The target is molybdenum cofactor biosynthesis protein MoaE from Chloroflexota, possibly a single domain of it. The site spans helical surfaces and the neighboring loops and strands, mixing charged and hydrophobic side chains.

Target sequence: MVETRREDFCVDEIIKKMKSPKSGALSIYLGTVREFPEGVGLEFEESSRAAQILGEIRERAIDRFEVEDVAIIHRVGFLGISENIVLVAVSAAHRESAFSACKSIIDDIKDLHKSWGREVWKQKST

The binder is a 119-residue nanobody, numbered sequentially rather than by an antibody scheme.

Starting sequence: EVQLVESGGGLVQPGGSLRLSCAASGFTIIDYVMSWVRQAPGKGLEWVSYIIGWGGYTNYADSVKGRFTISRDNSKNTLYLQMNSLRAEDTASYYCARENLAFGSEAVWGQGTLVTVSS

Predicted structure:
């Protein structure tokens, strides 16, 4: 499952949907907006191309790792400090595959963020 | 000024190889999704490959997977496409592109370089 959306997501609901009798491990990554000097948040434009690349990242990870399922949910619009950005969830028979795939997916998404996201800064009075 | 300039196209026999270059100026290619797109004579645009980010994630169209390799030299700010095992259906004008994913970024295209694969 790959989804982009403006509204926040519920991690627990995603976890429940991904549990399976075949899976002994579920690895979760939750990316949130970290504070930075003079900043108020991050913004991600709605982009069908970015959503397509997220889907390709998921499919490559499924092809490369022994995993049962992968979910990627990424928010768009303005995200303030501490708000959720992205959830990556990986289910696998064993923890080594779940961790390895999850890390690979996170690294690829962080690379995409450099082209897709922008920092939003405090306005100055002039 | 933002520019992309392709080079390295030409005439090659089936089974041959070529390396295309794309010199970028006015921006840093490592910060963008950079792609190769081709247009065969009388046909529409076909996406070929892209590379993104500092980690250099790459992907390919199925039609070129295993034969083409996208790469870059960050010190020269230059994108490459190594084309091996060329076929007649690879005949096209090849364009280098900076993709538009974000606010304030504009898609940028080169002028293209012609690759002809013929006996």
């Amino acid at each position: 499952m790959v989804e982009t959306r403006r509204e926040d997501f519920c991690v627990d609901e995603i976890i429940k949907k991904m549990k399976s009798p075949k899976s002994g491990a579920l690895s979760i990554y939750l990316g949130t907006v970290r504070e930075f000097p003079e900043g108020v948040g991050l913004e991600f434009e709605e982009s069908s191309r970015a959503a397509q690349i997220l889907g390709e990242i998921r499919e490559r990870a499924i092809d490369r790792f022994e995993v049962e399922d992968v979910a990627i949910i990424h928010r768009v619009g303005f995200l303030g400090i501490s708000e959720n950005i992205v959830l990556v969830a990986v289910s696998a028979a064993h923890r080594e595959s779940a961790f390895s795939a999850c890390k690979s997916i996170i690294d690829d998404i962080k690379d995409l963020h450099k082209s897709w996201g922008r920092e939003v800064w405090k306005q100055k009075s002039t | 000024e933002v520019q992309l300039v392709e080079s390295g196209g030409g005439l090659v026999q089936p089974g041959g190889s070529l390396r295309l270059s794309c010199a970028a100026s006015g921006f840093t290619i490592i910060d963008y999704v950079m792609s190769w797109v081709r247009q065969a004579p009388g046909k529409g645009l076909e996406w070929v490959s892209y590379i993104i980010g500092w980690g250099g994630y790459t992907n390919y169209a199925d039609s070129v997977k295993g034969r083409f390799t996208i790469s870059r030299d960050n010190s020269k700010n230059t994108l490459y496409l190594q084309m091996n095992s060329l076929r007649a259906e690879d005949t096209a004008s090849y364009y280098c592109a900076r993709e538009n994913l974000a606010f304030g970024s504009e898609a940028v295209w080169g002028q293209g370089t012609l690759v002809t694969v013929s006996s």

Every structure and effect on binding here is a computer prediction, not a measurement. Each round mutates the parent sequence, meaning the best design so far, and is judged against it.

The first round tries V33L in CDR1, where the valine rests against target I53. The mutation is predicted to enhance affinity greatly, and it is carried forward. Leucine keeps the I53 contact, and the backbones of binder L33 and L101 gain hydrogen bonds to target S115. The longer side chain probably fills the space better and helps seat both loops.

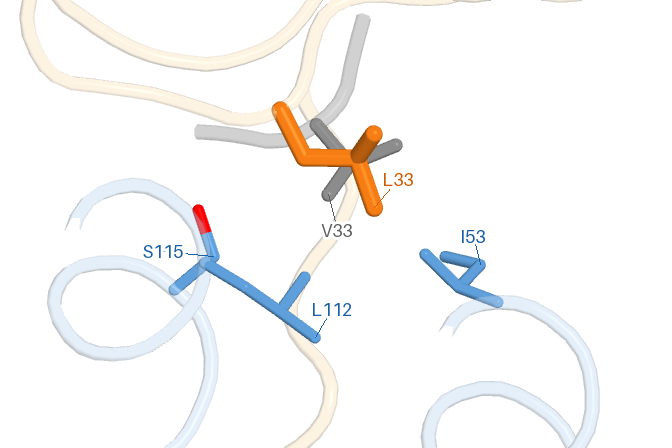
V33L near target I53, L112 and S115, with the old side chain gray, the new one orange and the target's residues blue. Here and below, any dashes link polar atoms that lie close in one sampled model; the text counts only contacts that most of the models share.

Next comes I52P in CDR2, replacing an isoleucine that packs against target L112. The variant is predicted to engage the target much less strongly than the parent sequence, which stays. No reliable bound structure emerges. Proline restricts the backbone and lacks an amide hydrogen, so it may distort the loop.

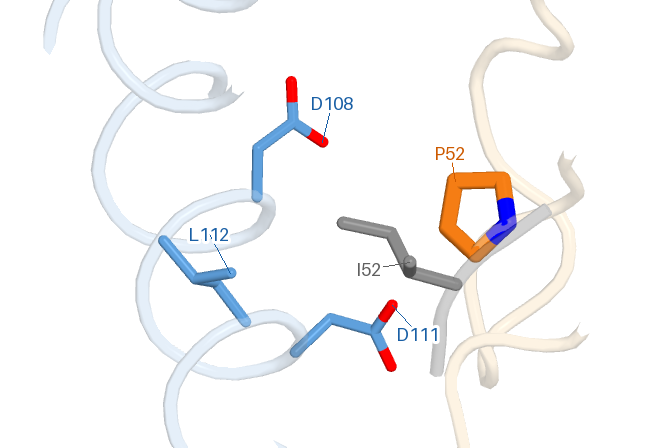
I52P near target D108, D111 and L112.

Round three pairs Y57D in CDR2 with L101F in CDR3. The tyrosine lies against target I57, R60 and D108 and hydrogen-bonds to the backbone of E56 and I57. The leucine contacts target R49, A50, L112, S115 and W116. Incorporating both is expected to reduce affinity sharply, so they are dropped. The model cannot place this variant with confidence. Aspartate may be repelled by nearby acids, or phenylalanine may be too bulky.

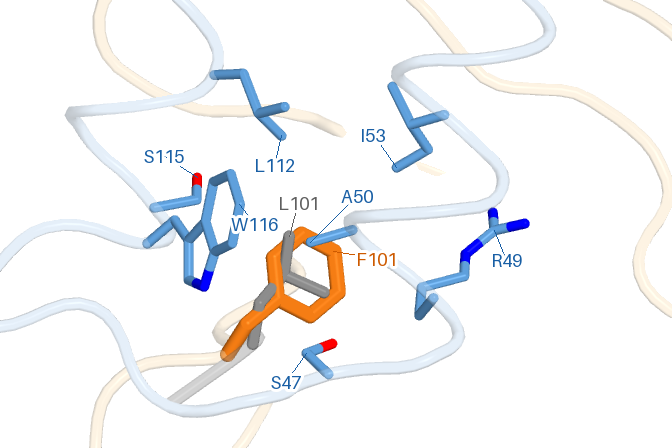
L101F among target R49, A50, I53, L112, S115 and W116.

Y50V changes a CDR2 tyrosine that packs against target I53 and hydrogen-bonds to E56. The parent sequence is predicted to remain by far the better binder. The variant's placement is uncertain, but valine is short and has no hydroxyl, so it probably loses both interactions.

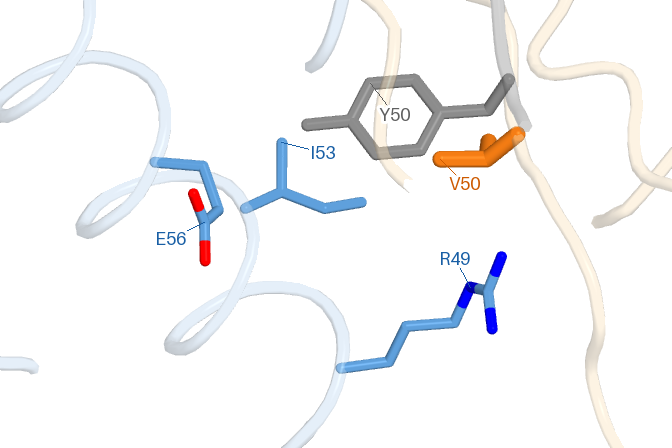
Y50V near target R49, I53 and E56.

Round five combines N59H in CDR2 with E99Q in CDR3. The asparagine hydrogen-bonds to target E56, and the glutamate forms a salt bridge with target R49. The pair is predicted to be strongly affinity-reducing and is discarded. No dependable complex is obtained. Glutamine cannot supply the negative charge, although the histidine could also be responsible.

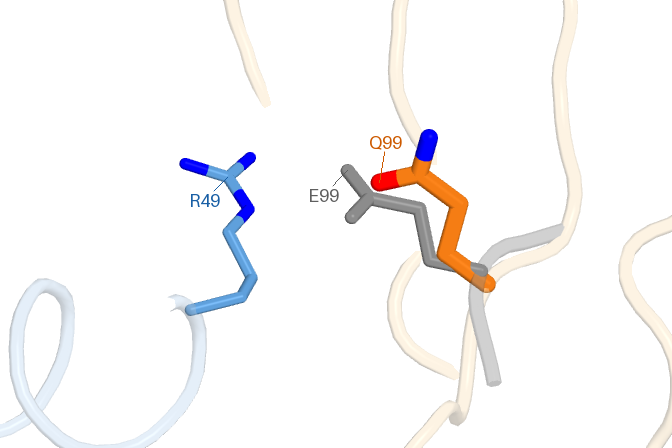
E99Q near target R49, with the variant laid onto the parent sequence's pose.

Round six tries I52L with A102G in CDR3. The isoleucine contacts target L112, while the alanine only grazes target E45, S115 and W116. This variant is computed to engage the target more strongly and becomes the parent sequence. Leucine reaches target D108 as well as L112, and binder F103 gains contacts with target F44 and G117. Leucine's shape may fit better, or glycine may let CDR3 settle closer.

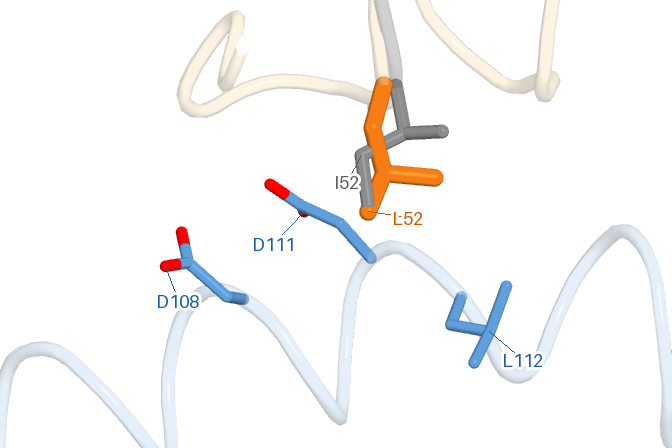
I52L near target D108, D111 and L112.

Y50V now returns in the new background, where the tyrosine still contacts target I53 and hydrogen-bonds to E56. Incorporating it is expected to lower affinity greatly, and it is left out. Valine merely brushes target R49, losing both of the tyrosine's interactions. Binder Y57 picks up a hydrogen bond to target E56 but apparently cannot compensate, suggesting that position 50 needs reach and a polar tip.

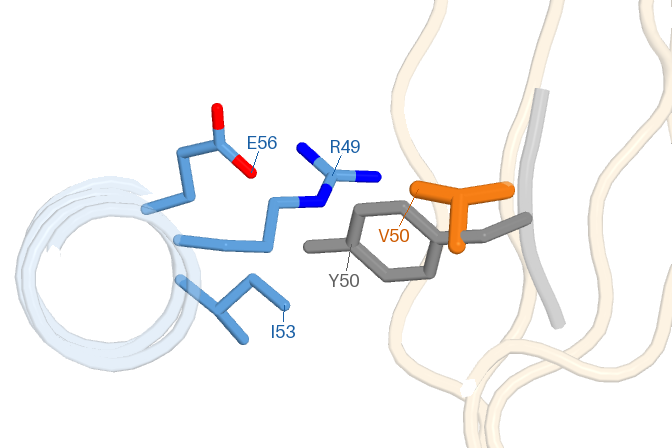
Y50V beside target R49, I53 and E56.

G56Q adds a side chain to a CDR2 glycine that has little contact with target D111. The parent sequence is predicted to stay the better binder. Glutamine gains no real contact, while binder G55 loses its backbone hydrogen bond to target D111 and CDR3 loses contacts with target S47 and G117. The turn may need glycine's conformational freedom.

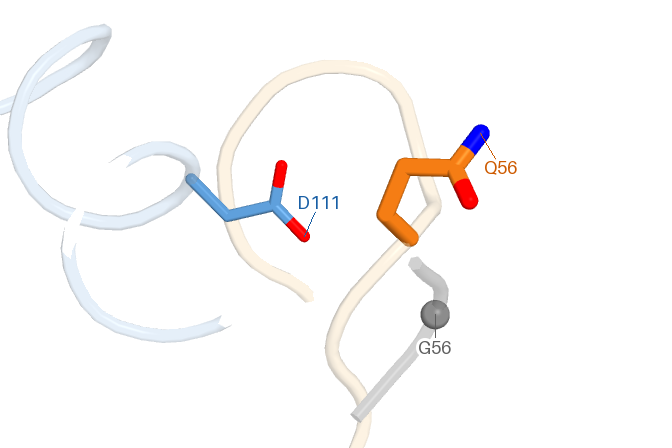
G56Q near target D111.

Round nine makes L52V and W54F, both in CDR2. The leucine packs against target D108 and L112, and the tryptophan's backbone hydrogen-bonds to target D111. Together they are predicted to cause a large loss of affinity, and neither is kept. Phenylalanine preserves the backbone bond, but valine no longer reaches D108. Reduced packing is a plausible cause, though the smaller ring may also matter.

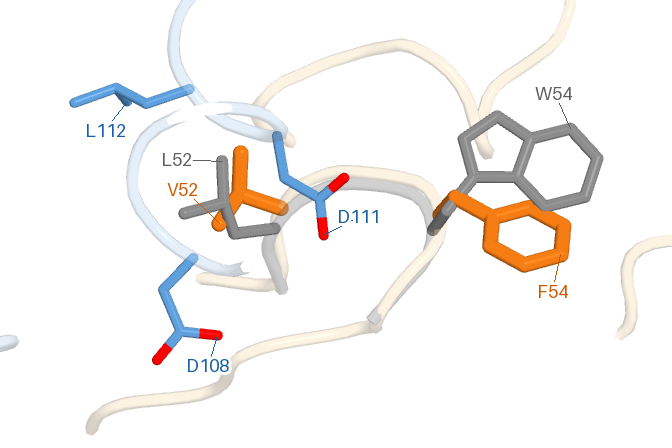
L52V and W54F near target D108, D111 and L112.

Round ten combines Y57L with N100R in CDR3. The tyrosine contacts target I57, R60 and D108 and hydrogen-bonds to the E56 backbone, while the asparagine hardly meets target S115. In the model, the variant engages the target more strongly, and it takes over as the parent sequence. Leucine packs against target E56, I57 and R60. Arginine lies against target S115 and hydrogen-bonds to the G117 backbone, and the backbone of binder G55 gains a bond to target R60. These gains seem to outweigh some lost binder L101 contacts, but neither mutation can be credited alone.

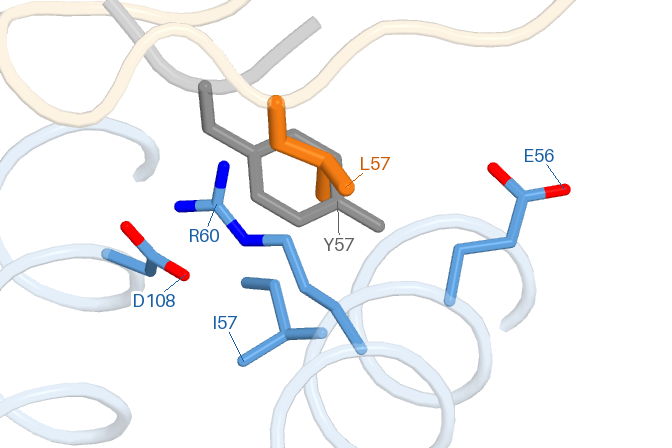
Y57L near target E56, I57, R60 and D108.

L52I and G102A restore two starting residues. At this point the leucine contacts target D111 and L112, and the glycine skims target E45. Incorporating the pair is expected to reduce affinity substantially, so the parent sequence stands. Alanine packs against E45, but isoleucine loses D111, and binder L57 and E99 lose packing against target E56 and R49, respectively. This agrees with round six, again without separating the two positions.

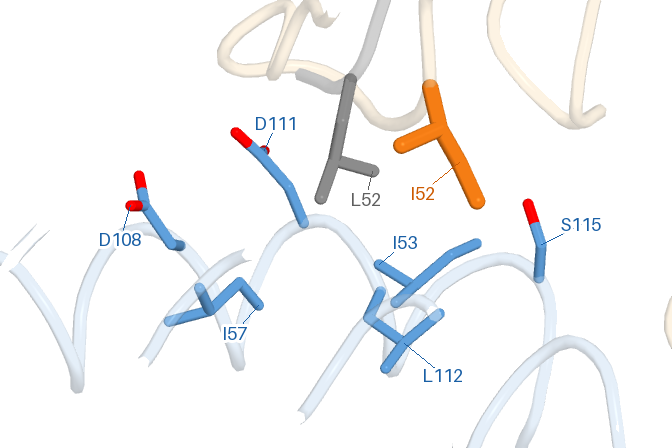
L52I near target I53, D108, D111, L112 and S115.

Round twelve tries L33Y and L57G. Binder L33 packs against target I53 and bonds to S115 through its backbone, while binder L57 covers target E56, I57 and R60. The parent sequence is predicted to remain much the stronger binder. The variant has no trustworthy bound arrangement. Tyrosine may overfill a space that suits leucine, and glycine removes a packing side chain altogether.

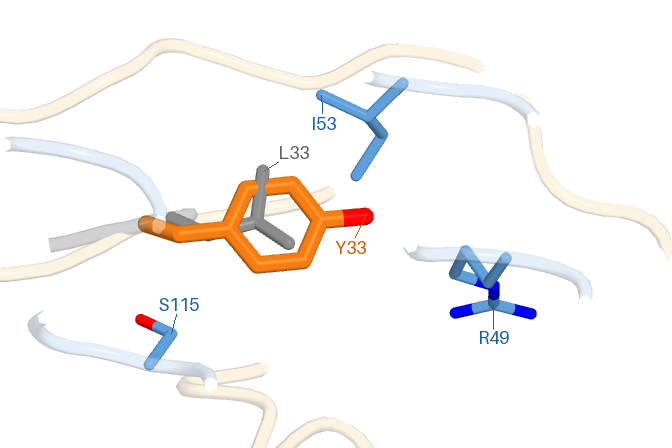
L33Y near target R49, I53 and S115.

G53R replaces another CDR2 glycine that only brushes target D111. The mutation is predicted to be strongly affinity-reducing and is not retained. Arginine packs against D111 and forms a salt bridge with it, while binder L57 loses contact with target E56. The contacts alone do not explain so large a drop; a side chain here may strain the loop.

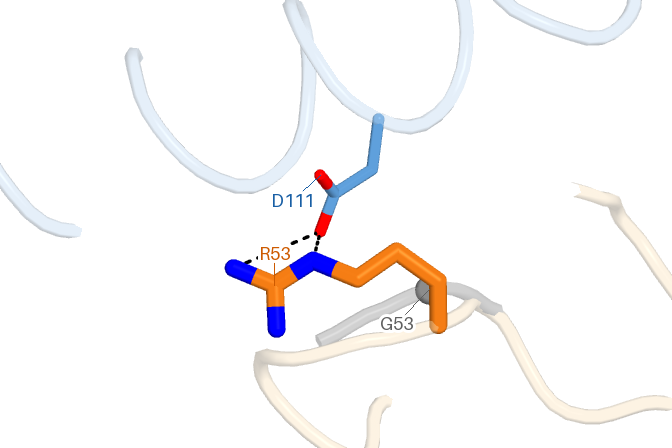
G53R near target D111.

Round fourteen pairs G53E with F103W in CDR3. The glycine lies lightly against target D111, and the phenylalanine contacts target E43, F44, E45 and R118, with a backbone hydrogen bond to E45. The variant is computed to engage the target far less strongly and is set aside. Tryptophan keeps those contacts. Glutamate hydrogen-bonds to target S115 but presses against the like-charged D111, and binder Y32, L33 and L52 lose packing. Crowding at position 53 would fit the arginine result too, though tryptophan may contribute.

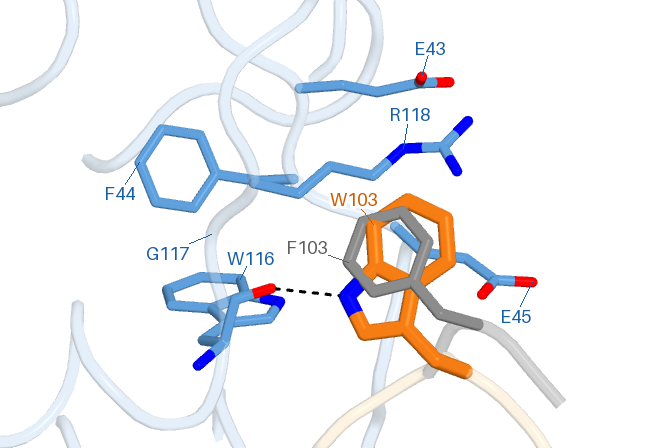
F103W near target E43, F44, E45, W116, G117 and R118.

Round fifteen makes S35Q in CDR1 along with W54F. The serine scarcely reaches target R49, and the tryptophan's backbone bonds to target D111. Incorporating both is expected to reduce affinity, so the parent sequence is unchanged. Phenylalanine keeps the backbone bond. Glutamine hydrogen-bonds to R49, but binder E99 loses its salt bridge to that arginine. This may be a poor exchange, although W54F is never tested alone.

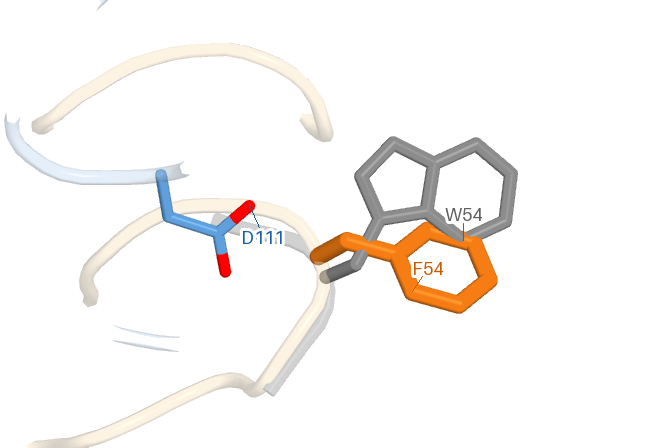
W54F near target D111.

The best design overall comes from round ten and carries V33L, I52L, Y57L, N100R and A102G. It has a confidently modelled interface and is predicted to bind far better than the starting nanobody.

Final sequence: EVQLVESGGGLVQPGGSLRLSCAASGFTIIDYLMSWVRQAPGKGLEWVSYILGWGGLTNYADSVKGRFTISRDNSKNTLYLQMNSLRAEDTASYYCARERLGFGSEAVWGQGTLVTVSS

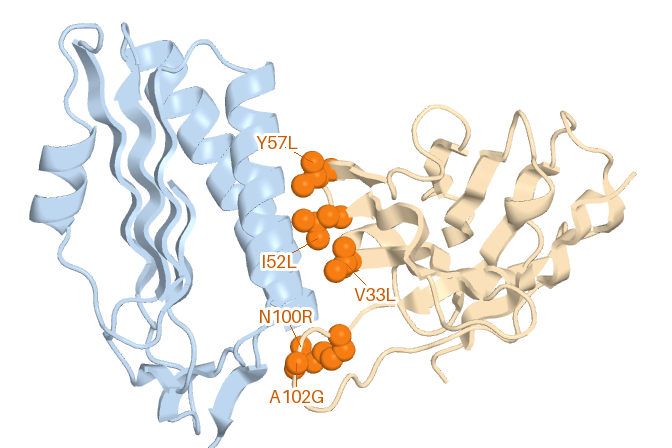
The whole final complex, with the target pale blue, the binder pale orange and side chains that differ from the start as orange spheres.

Against this target, the predictions favor medium-sized hydrophobic side chains along the helices: leucine at binder position 33 against target I53, at 52 against L112, at 57 against I57 and R60, and at 101 against A50 and W116. Binder F103 supplies an aromatic ring for target E43 to E45 and R118. The favored polar contacts are binder Y50 and N59 to target E56, binder E99 to target R49, and binder R100 to the target G117 backbone. The binder's backbone contributes too, bonding to target S115 from positions 33 and 101 and to D111 from 54 and 55. The evidence is firmest at positions tested singly, notably 33 and 50.

The predictions also favor glycine at binder positions 53 and 56 and, less certainly, 102. They argue against proline at 52, shortening Y50 to valine, and disturbing the E99 salt bridge. A new hydrogen bond or salt bridge is not enough to improve predicted binding here, particularly when it comes at the expense of existing contacts.